Mutating an antibody Fv against an Rrf2 family regulator

A proline, lying in a loop just ahead of an arginine and a glutamate, marks this site on an Rrf2 family transcriptional regulator from Chloroflexota. A strand and nearby helices complete the surface facing the binder, an antibody Fv.

Target sequence: MIRVKRRTDYAIRILLTLAKHTGEKRLSGKALQDECNVPQAFFRRIVADLARLGLVETISGPHGGVRLALPLREITLRQIVEGLEGPVALSECLLEHSTCPFGDACPVRPWWQHAQDALLQNLERASLDKLLDGVLPLVEDEA

Starting Fv: VH: QVQLVESGGGLVKPGGSLRLSCAASGFTFKDYSMTWIRQAPGQGLEWVSYISDDGEFIYYADSVKGRFTISRDNAKNSLFLQMNSLRVEDTAVYYCARHSVKKGADVWGQGTTVTVSS VL: DIQMTQSPSSLSASVGDRVTITCRASQSIIDYLNWYQQKPGKAPKLLIYAASSLASGVPSRFSGSGSGTDFTLTISSLQPEDFATYYCQQHLQGHRVTFGQGTRLEIK

Co-folded model of the target and the binder:
Amino acid sequence: MIRVKRRTDYAIRILLTLAKHTGEKRLSGKALQDECNVPQAFFRRIVADLARLGLVETISGPHGGVRLALPLREITLRQIVEGLEGPVALSECLLEHSTCPFGDACPVRPWWQHAQDALLQNLERASLDKLLDGVLPLVEDEA
Amino acid sequence: QVQLVESGGGLVKPGGSLRLSCAASGFTFKDYSMTWIRQAPGQGLEWVSYISDDGEFIYYADSVKGRFTISRDNAKNSLFLQMNSLRVEDTAVYYCARHSVKKGADVWGQGTTVTVSS
Amino acid sequence: DIQMTQSPSSLSASVGDRVTITCRASQSIIDYLNWYQQKPGKAPKLLIYAASSLASGVPSRFSGSGSGTDFTLTISSLQPEDFATYYCQQHLQGHRVTFGQGTRLEIK
Repeated sequence: MIRVKRRTDYAIRILLTLAKHTGEKRLSGKALQDECNVPQAFFRRIVADLARLGLVETISGPHGGVRLALPLREITLRQIVEGLEGPVALSECLLEHSTCPFGDACPVRPWWQHAQDALLQNLERASLDKLLDGVLPLVEDEA
Repeated sequence: QVQLVESGGGLVKPGGSLRLSCAASGFTFKDYSMTWIRQAPGQGLEWVSYISDDGEFIYYADSVKGRFTISRDNAKNSLFLQMNSLRVEDTAVYYCARHSVKKGADVWGQGTTVTVSS
Repeated sequence: DIQMTQSPSSLSASVGDRVTITCRASQSIIDYLNWYQQKPGKAPKLLIYAASSLASGVPSRFSGSGSGTDFTLTISSLQPEDFATYYCQQHLQGHRVTFGQGTRLEIK
């Protein structure tokens, strides 16, 4: 199945919510949760995972909260997806330690590799500033 | 051509101060985050500090927190490291490096030497 | 912090040999792994980024592989100019980077 998990969609929502508030302003955990409308069952774990990835900072105490840890253009969909779900792989034969019946002569693996590289390249270009501004991927490049 | 040139190194006694500079040319300096990385004599590479393109995000290694201050002047294409309360273990070659989102530290200067000894 | 461990610490090899250097991360860094070459008295030079992508101007005898925690730099046919120290470096956490301790490569 090729789709991101619900918790990844929630993480993107949290990051976009923080992006609407300038990078130096912290939101309290409650204010952030309320604004991003993420279920309580997911919220604390996702914020912890984002902090582990270096995408947000959390500060304890009455003046604490959550803020982005990097500039908007340094946070990408690739980081979010692969950080939370692990490496993207379109086929088992692209995984490290995979066993392909055809071995190194597999006629299909090069096509899977090319498709995966294109996917990852697109996710790398999808930085948080572009997401916040609604920039579309196909409008920026001429073929 | 892309170039980074450090300056301001020298010999200083423990407890002293130095200010390092890094002059950038050949690229749009204001669009890049920057880092300082150091290398003690005969040792490996150690990250020191990071500053984002607009200066909003600043981070330090635990070994230098409270003593070092990173800054930048985008109008002058310059990066700085103010080093206070210097210790013998701060003796190193200090490199400035450009941060690329995809490639990390992709362009390095040639370094400036800081020697802290009594 | 994510710890990076290189192996071996040093090695000697002859021109034309195939050389491998390994790097292990203390936790998964996906493919956020760079390789640098540093010659004596010079700044480090980026060789490989994203675990396997060659930086501009790097000869094709250099290659990188791996993901997750285990990574390898390979020089397929060693040349005299490849005498250097090699470092791996993770940048999964953006600003917070860590380097391996380095591998000295000496040419016989």

All structures and outcomes here are computed, and none has been confirmed by experiment. Residues marked HC or LC belong to the binder's heavy or light chain, each numbered sequentially, and unmarked residues belong to the target. Each step mutates the incumbent, the best design so far.

Could HC D31L+Y50W+Y59V boost affinity for the target? No, predicted binding falls sharply. In the incumbent, HC Asp31 hydrogen-bonds to the Arg73 backbone and HC Tyr50 to Glu74. HC Tyr59 lies against Glu57 and hydrogen-bonds to both it and the Ala69 backbone. The variant cannot be placed reliably, so its contacts are unknown, but losing both tyrosine hydroxyls is a plausible cause.

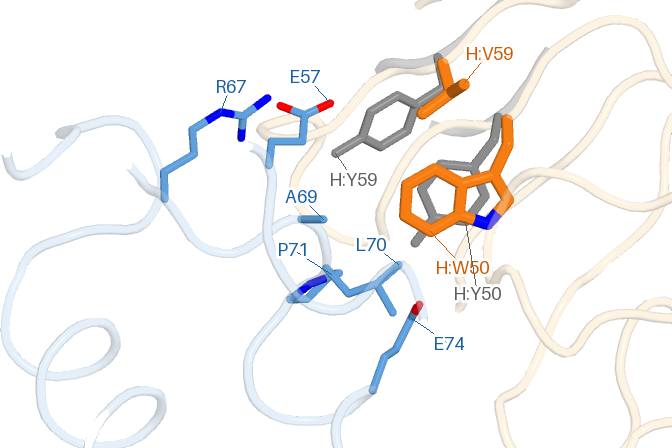
HC Y50W+Y59V is laid onto the earlier pose near Glu57, Ala69 and Glu74, with old side chains gray, new ones orange and target residues blue. Only one of the repeated predictions is pictured each time, with dashes for its possible hydrogen bonds; the text counts only contacts that most of the models share.

Would HC F57G + LC I30Y disrupt binding? Yes, the predicted disruption is severe. HC Phe57, in CDR-H2, rests along the stretch from Arg67 to Pro71, while LC Ile30, in CDR-L1, sits against Glu82, Gly83 and Pro87. No dependable pose emerges. Glycine removes a broad packing surface and tyrosine may crowd the isoleucine's spot, so either could be responsible.

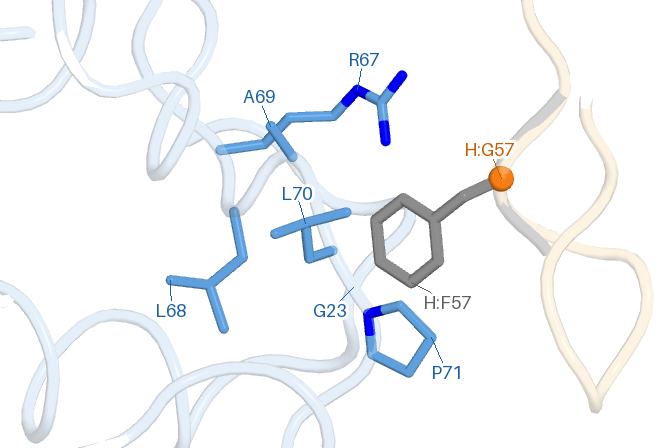
HC F57G is laid onto the earlier pose beside Arg67 through Pro71.

If HC D31P + LC Q93R were the only difference from the incumbent, would binding remain the same? No, it is expected to decrease. LC Gln93, in CDR-L3, hydrogen-bonds to the Arg52 backbone and touches Leu53, so an arginine there would bring positive charge near Arg52. Proline could distort CDR-H1 where HC Asp31 meets Arg73. With the variant's placement uncertain, both ideas remain inferences.

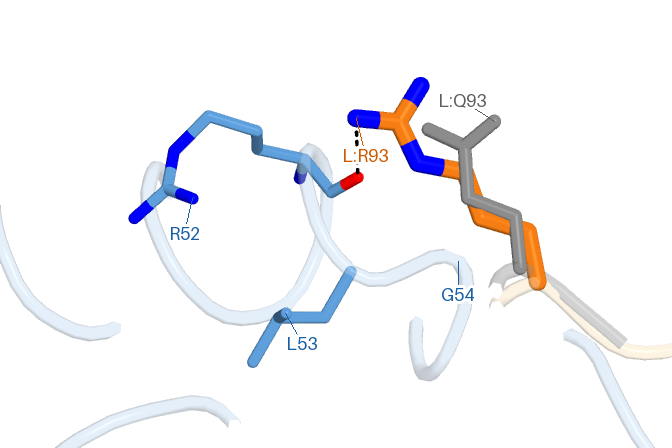
LC Q93R is shown with Arg52, Leu53 and Gly54.

Is the HC Y50G+Y59M + LC I30Y variant predicted to be the better binder? No, it is predicted to be far worse. Neither glycine nor methionine can reproduce the tyrosine hydroxyls' bonds to Glu74 and Glu57, and a bulky ring again replaces LC Ile30 beside Gly83. The model finds no convincing fit, and the three effects cannot be separated.

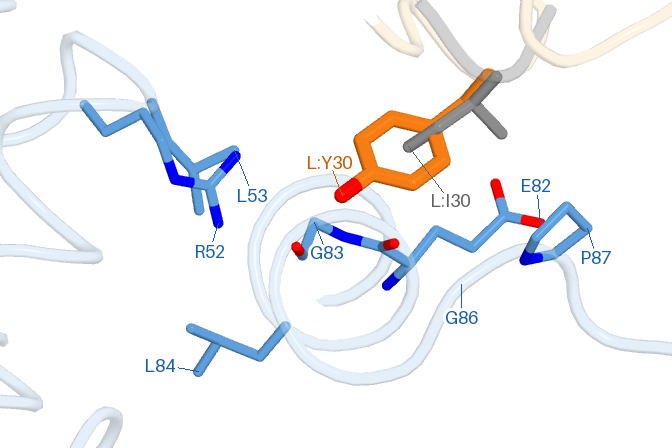
LC I30Y is laid onto the earlier pose near Glu82, Gly83 and Pro87.

Does HC S33G+F57T + LC D31E hurt or help binding? It hurts badly in the prediction. Glycine removes the hydroxyl that HC Ser33 offers Glu74, and threonine is probably too small to cover the loop as HC Phe57 does. LC Asp31 forms a salt bridge with Arg78 close to the like-charged Glu82. Glutamate keeps that charge on a longer arm, but the pose is too uncertain to show where it goes.

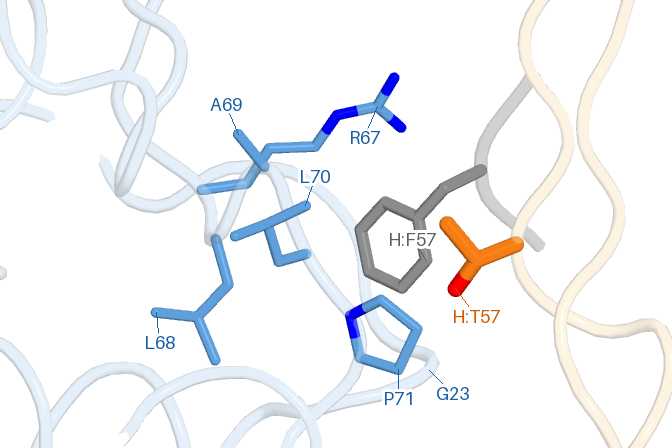
HC F57T is shown beside Arg67, Leu68, Ala69, Leu70 and Pro71.

Can I order HC D31Y + LC Q93F without worrying about losing binding? No, modelled binding drops steeply. Large rings replace the polar residues that bond to the Arg73 and Arg52 backbones. Phenylalanine might seem suited to Leu53, but its side chain cannot hydrogen-bond as glutamine's can. No trustworthy arrangement shows which change matters more.

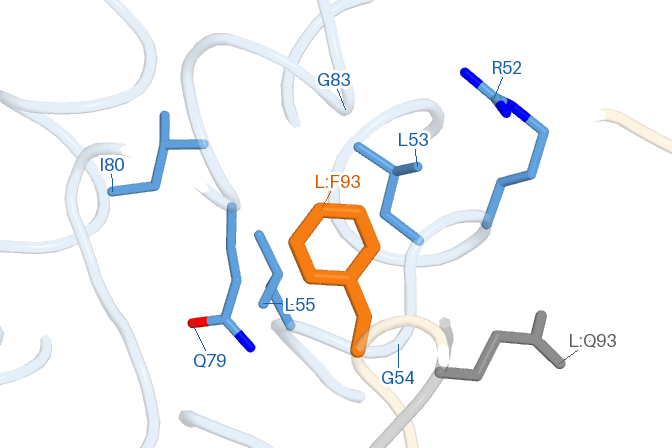
LC Q93F is shown near Arg52, Leu53, Gly54 and Gly83.

Could HC Y32N + LC D31Y raise affinity? No, predicted binding stays about level. HC Tyr32 only grazes Arg73, and the asparagine makes no lasting contact. LC Tyr31 gives up the Arg78 salt bridge but packs against and hydrogen-bonds to both Arg78 and Glu82, with no charge to repel the latter. Elsewhere, HC Asp31 loses its Arg73 backbone bond and LC Gln93 leaves Leu53. Gains and losses may cancel, and the starting design remains the incumbent.

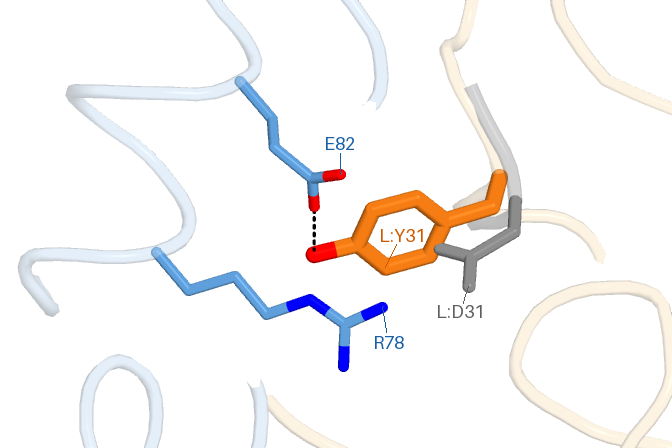
LC D31Y is shown with Arg78 and Glu82.

Would HC Y50N+E56K disrupt binding? Yes, it is predicted to suffer greatly. Asparagine can donate a hydrogen bond, but it is much shorter than HC Tyr50 and may not reach Glu74. HC Glu56 only brushes Gly23, Glu24 and Arg67, so the charge reversal could attract one neighbor while repelling another. The variant's position is left unresolved.

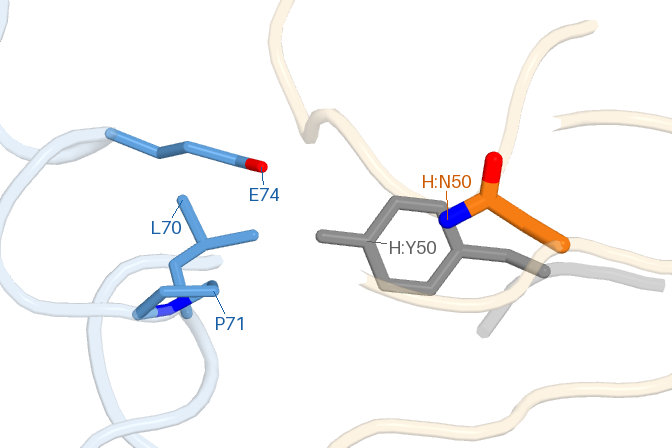
HC Y50N is shown near Leu70, Pro71 and Glu74.

With HC Y32F+F57Q as the only difference, would binding remain the same? No, it is computed to decrease sharply, with no credible pose. HC Tyr32 has little contact to lose, and the previous variant that replaced it held level. Suspicion therefore falls on HC position 57, where a flexible, polar glutamine seems a poor substitute for a flat ring against Leu70 and Pro71.

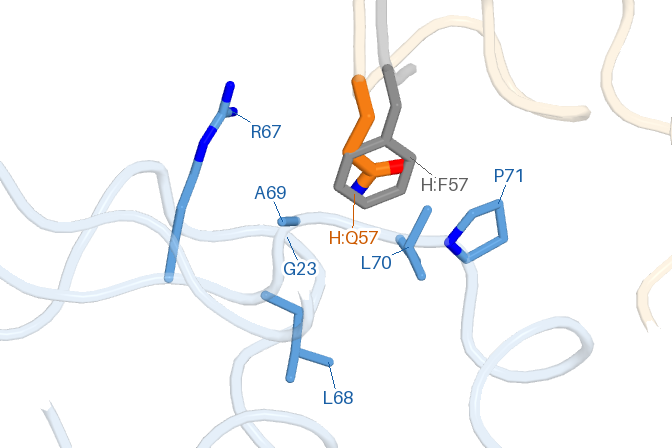
HC F57Q is shown along Arg67 through Pro71.

Is HC D53Y + LC G94P predicted to be the better binder? Yes, and it becomes the incumbent. HC Tyr53 trades the aspartate's salt bridge with Arg73 for packing against both Arg73 and Pro71. LC Pro94 settles against Leu70, which the glycine scarcely reaches, and LC His95 now meets Gly54. Some contacts lapse: HC Asp31 with the Arg73 backbone, HC Phe57 with Leu68, and LC Gln93 with Leu53. Better coverage of the loop's nonpolar surface may outweigh them, though neither mutation is tested alone.

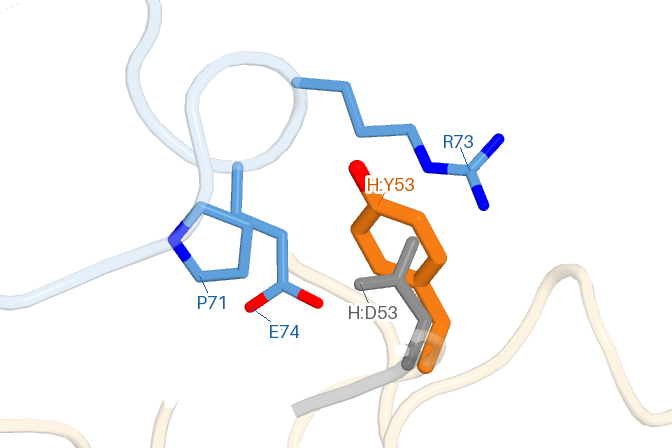
HC D53Y is shown with Pro71, Arg73 and Glu74.

Does HC F57L + LC Y32L hurt or help? It hurts the predicted binding heavily. HC Phe57 covers Ala69, Leu70 and Pro71 in the incumbent, whereas LC Tyr32 only skims Arg78 and Gln79. Leucine is hydrophobic but lacks a flat face, so shape may matter on this loop. The variant cannot be positioned with confidence, and the LC change may contribute too.

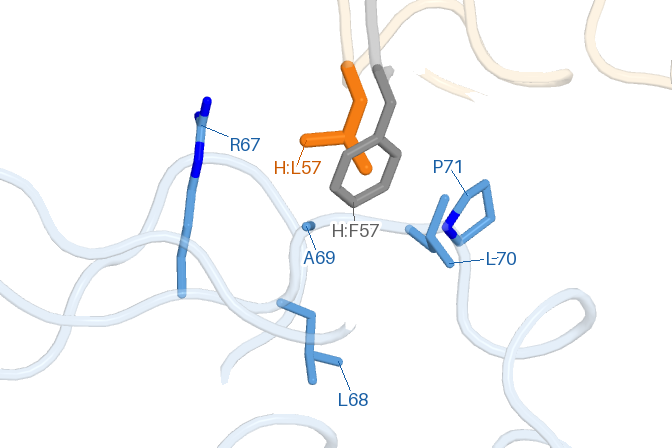
HC F57L is shown beside Ala69, Leu70 and Pro71.

Can I order HC S33L+Y50S+Y59R without fear of losing binding? No, a large drop is expected. Both hydrogen bonds to Glu74 are at risk, since leucine has no hydroxyl and serine lacks the reach of HC Tyr50. Arginine could in principle pair with Glu57, but it replaces the ring of HC Tyr59 and adds positive charge near Arg67. No reliable pose confirms any of this.

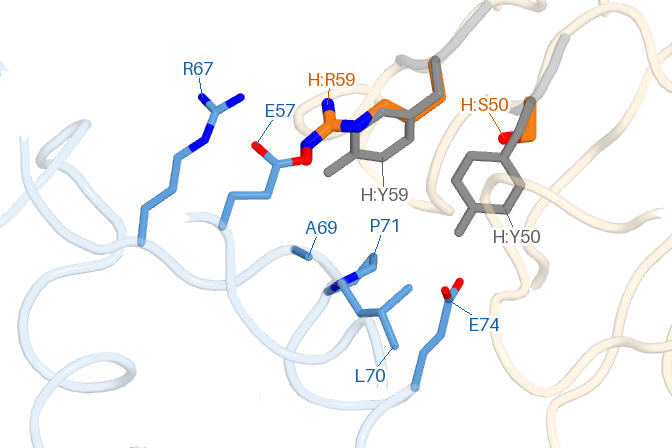
HC Y50S+Y59R is shown near Glu57, Arg67, Ala69 and Glu74.

Could HC F57Y + LC H95N+V97T boost affinity? Yes, predicted binding improves, and all three mutations are carried forward. HC Tyr57 keeps the ring against Ala69, Leu70 and Pro71 and also reaches Arg67. LC Asn95 lies against Leu70, whereas the histidine touches Gly54. LC position 97 makes no steady contact as valine or threonine. Closer engagement of the loop is a reasonable explanation, but the credit cannot be divided.

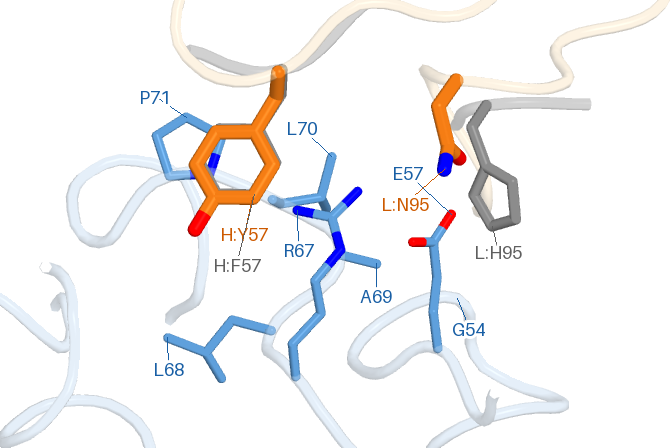
HC F57Y + LC H95N is shown with Gly54, Arg67, Ala69, Leu70 and Pro71.

Would HC Y57W+Y59I disrupt binding? Yes, modelled binding is badly disrupted, and no clear pose survives. Tryptophan stays aromatic but may be too large for the spot HC Tyr57 fills along the loop. Isoleucine cannot make the side-chain hydrogen bonds of HC Tyr59 to Glu57 and Ala69. That loss alone might suffice, so the case against tryptophan is unsettled.

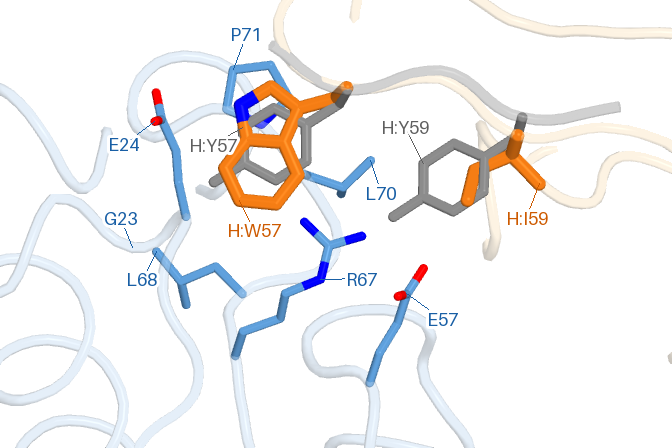
HC Y57W+Y59I is shown near Glu57, Arg67, Leu70 and Pro71.

If HC A105L + LC H91Y were the only difference, would binding remain the same? No, it is predicted to increase, and this variant becomes the incumbent. Neither position, in CDR-H3 and CDR-L3 respectively, holds a steady target contact before or after, so the contacts do not explain the gain. The larger side chains might support the binding loops from within, but that is conjecture.

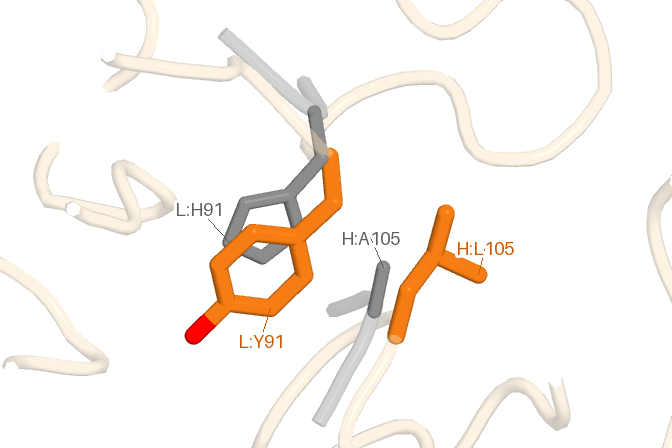
HC A105L + LC H91Y is shown, with no target residue close enough to draw.

The best design overall carries HC D53Y+F57Y+A105L and LC H91Y+G94P+H95N+V97T. It is predicted to bind far better than the start, with moderate confidence in its interface.

Final Fv: VH: QVQLVESGGGLVKPGGSLRLSCAASGFTFKDYSMTWIRQAPGQGLEWVSYISYDGEYIYYADSVKGRFTISRDNAKNSLFLQMNSLRVEDTAVYYCARHSVKKGLDVWGQGTTVTVSS VL: DIQMTQSPSSLSASVGDRVTITCRASQSIIDYLNWYQQKPGKAPKLLIYAASSLASGVPSRFSGSGSGTDFTLTISSLQPEDFATYYCQQYLQPNRTTFGQGTRLEIK

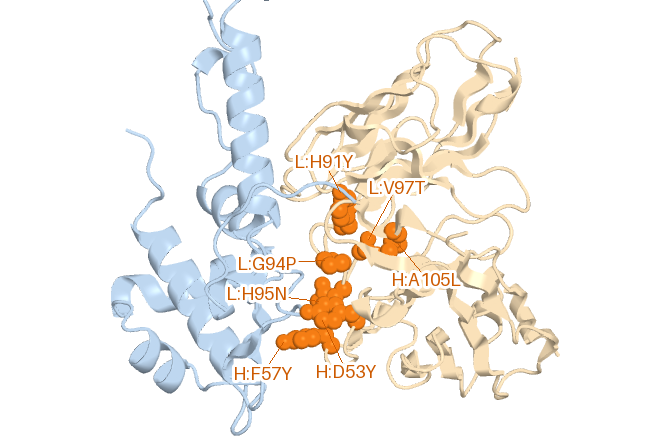
The final complex shows the target in pale blue, the binder in pale orange and side chains that differ from the start as orange spheres.

The predictions favor a binder that covers the target's Ala69 to Glu74 loop with rings and hydroxyls. HC Tyr53 and HC Tyr57 pack around Pro71, while LC Pro94 and LC Asn95 meet Leu70. HC Ser33 and HC Tyr50 hydrogen-bond to Glu74, and HC Tyr59 to Glu57, Arg67 and the Ala69 backbone. At the edges, the final model pairs HC Asp31 with Arg73 and LC Asp31 with Arg78, although tyrosine appears tolerable at the latter position. It also keeps compact LC Ile30 against Glu82 and polar LC Gln93 at the Arg52 backbone.

The predictions disfavor replacing HC Ser33, HC Tyr50 or HC Tyr59, putting anything tried other than phenylalanine or tyrosine at HC position 57, and adding bulk at LC positions 30 or 93. Variants that replace HC Asp31 also fare worse. Every step combines mutations, so these preferences are inferred, with the most repeated evidence at HC positions 50, 57 and 59.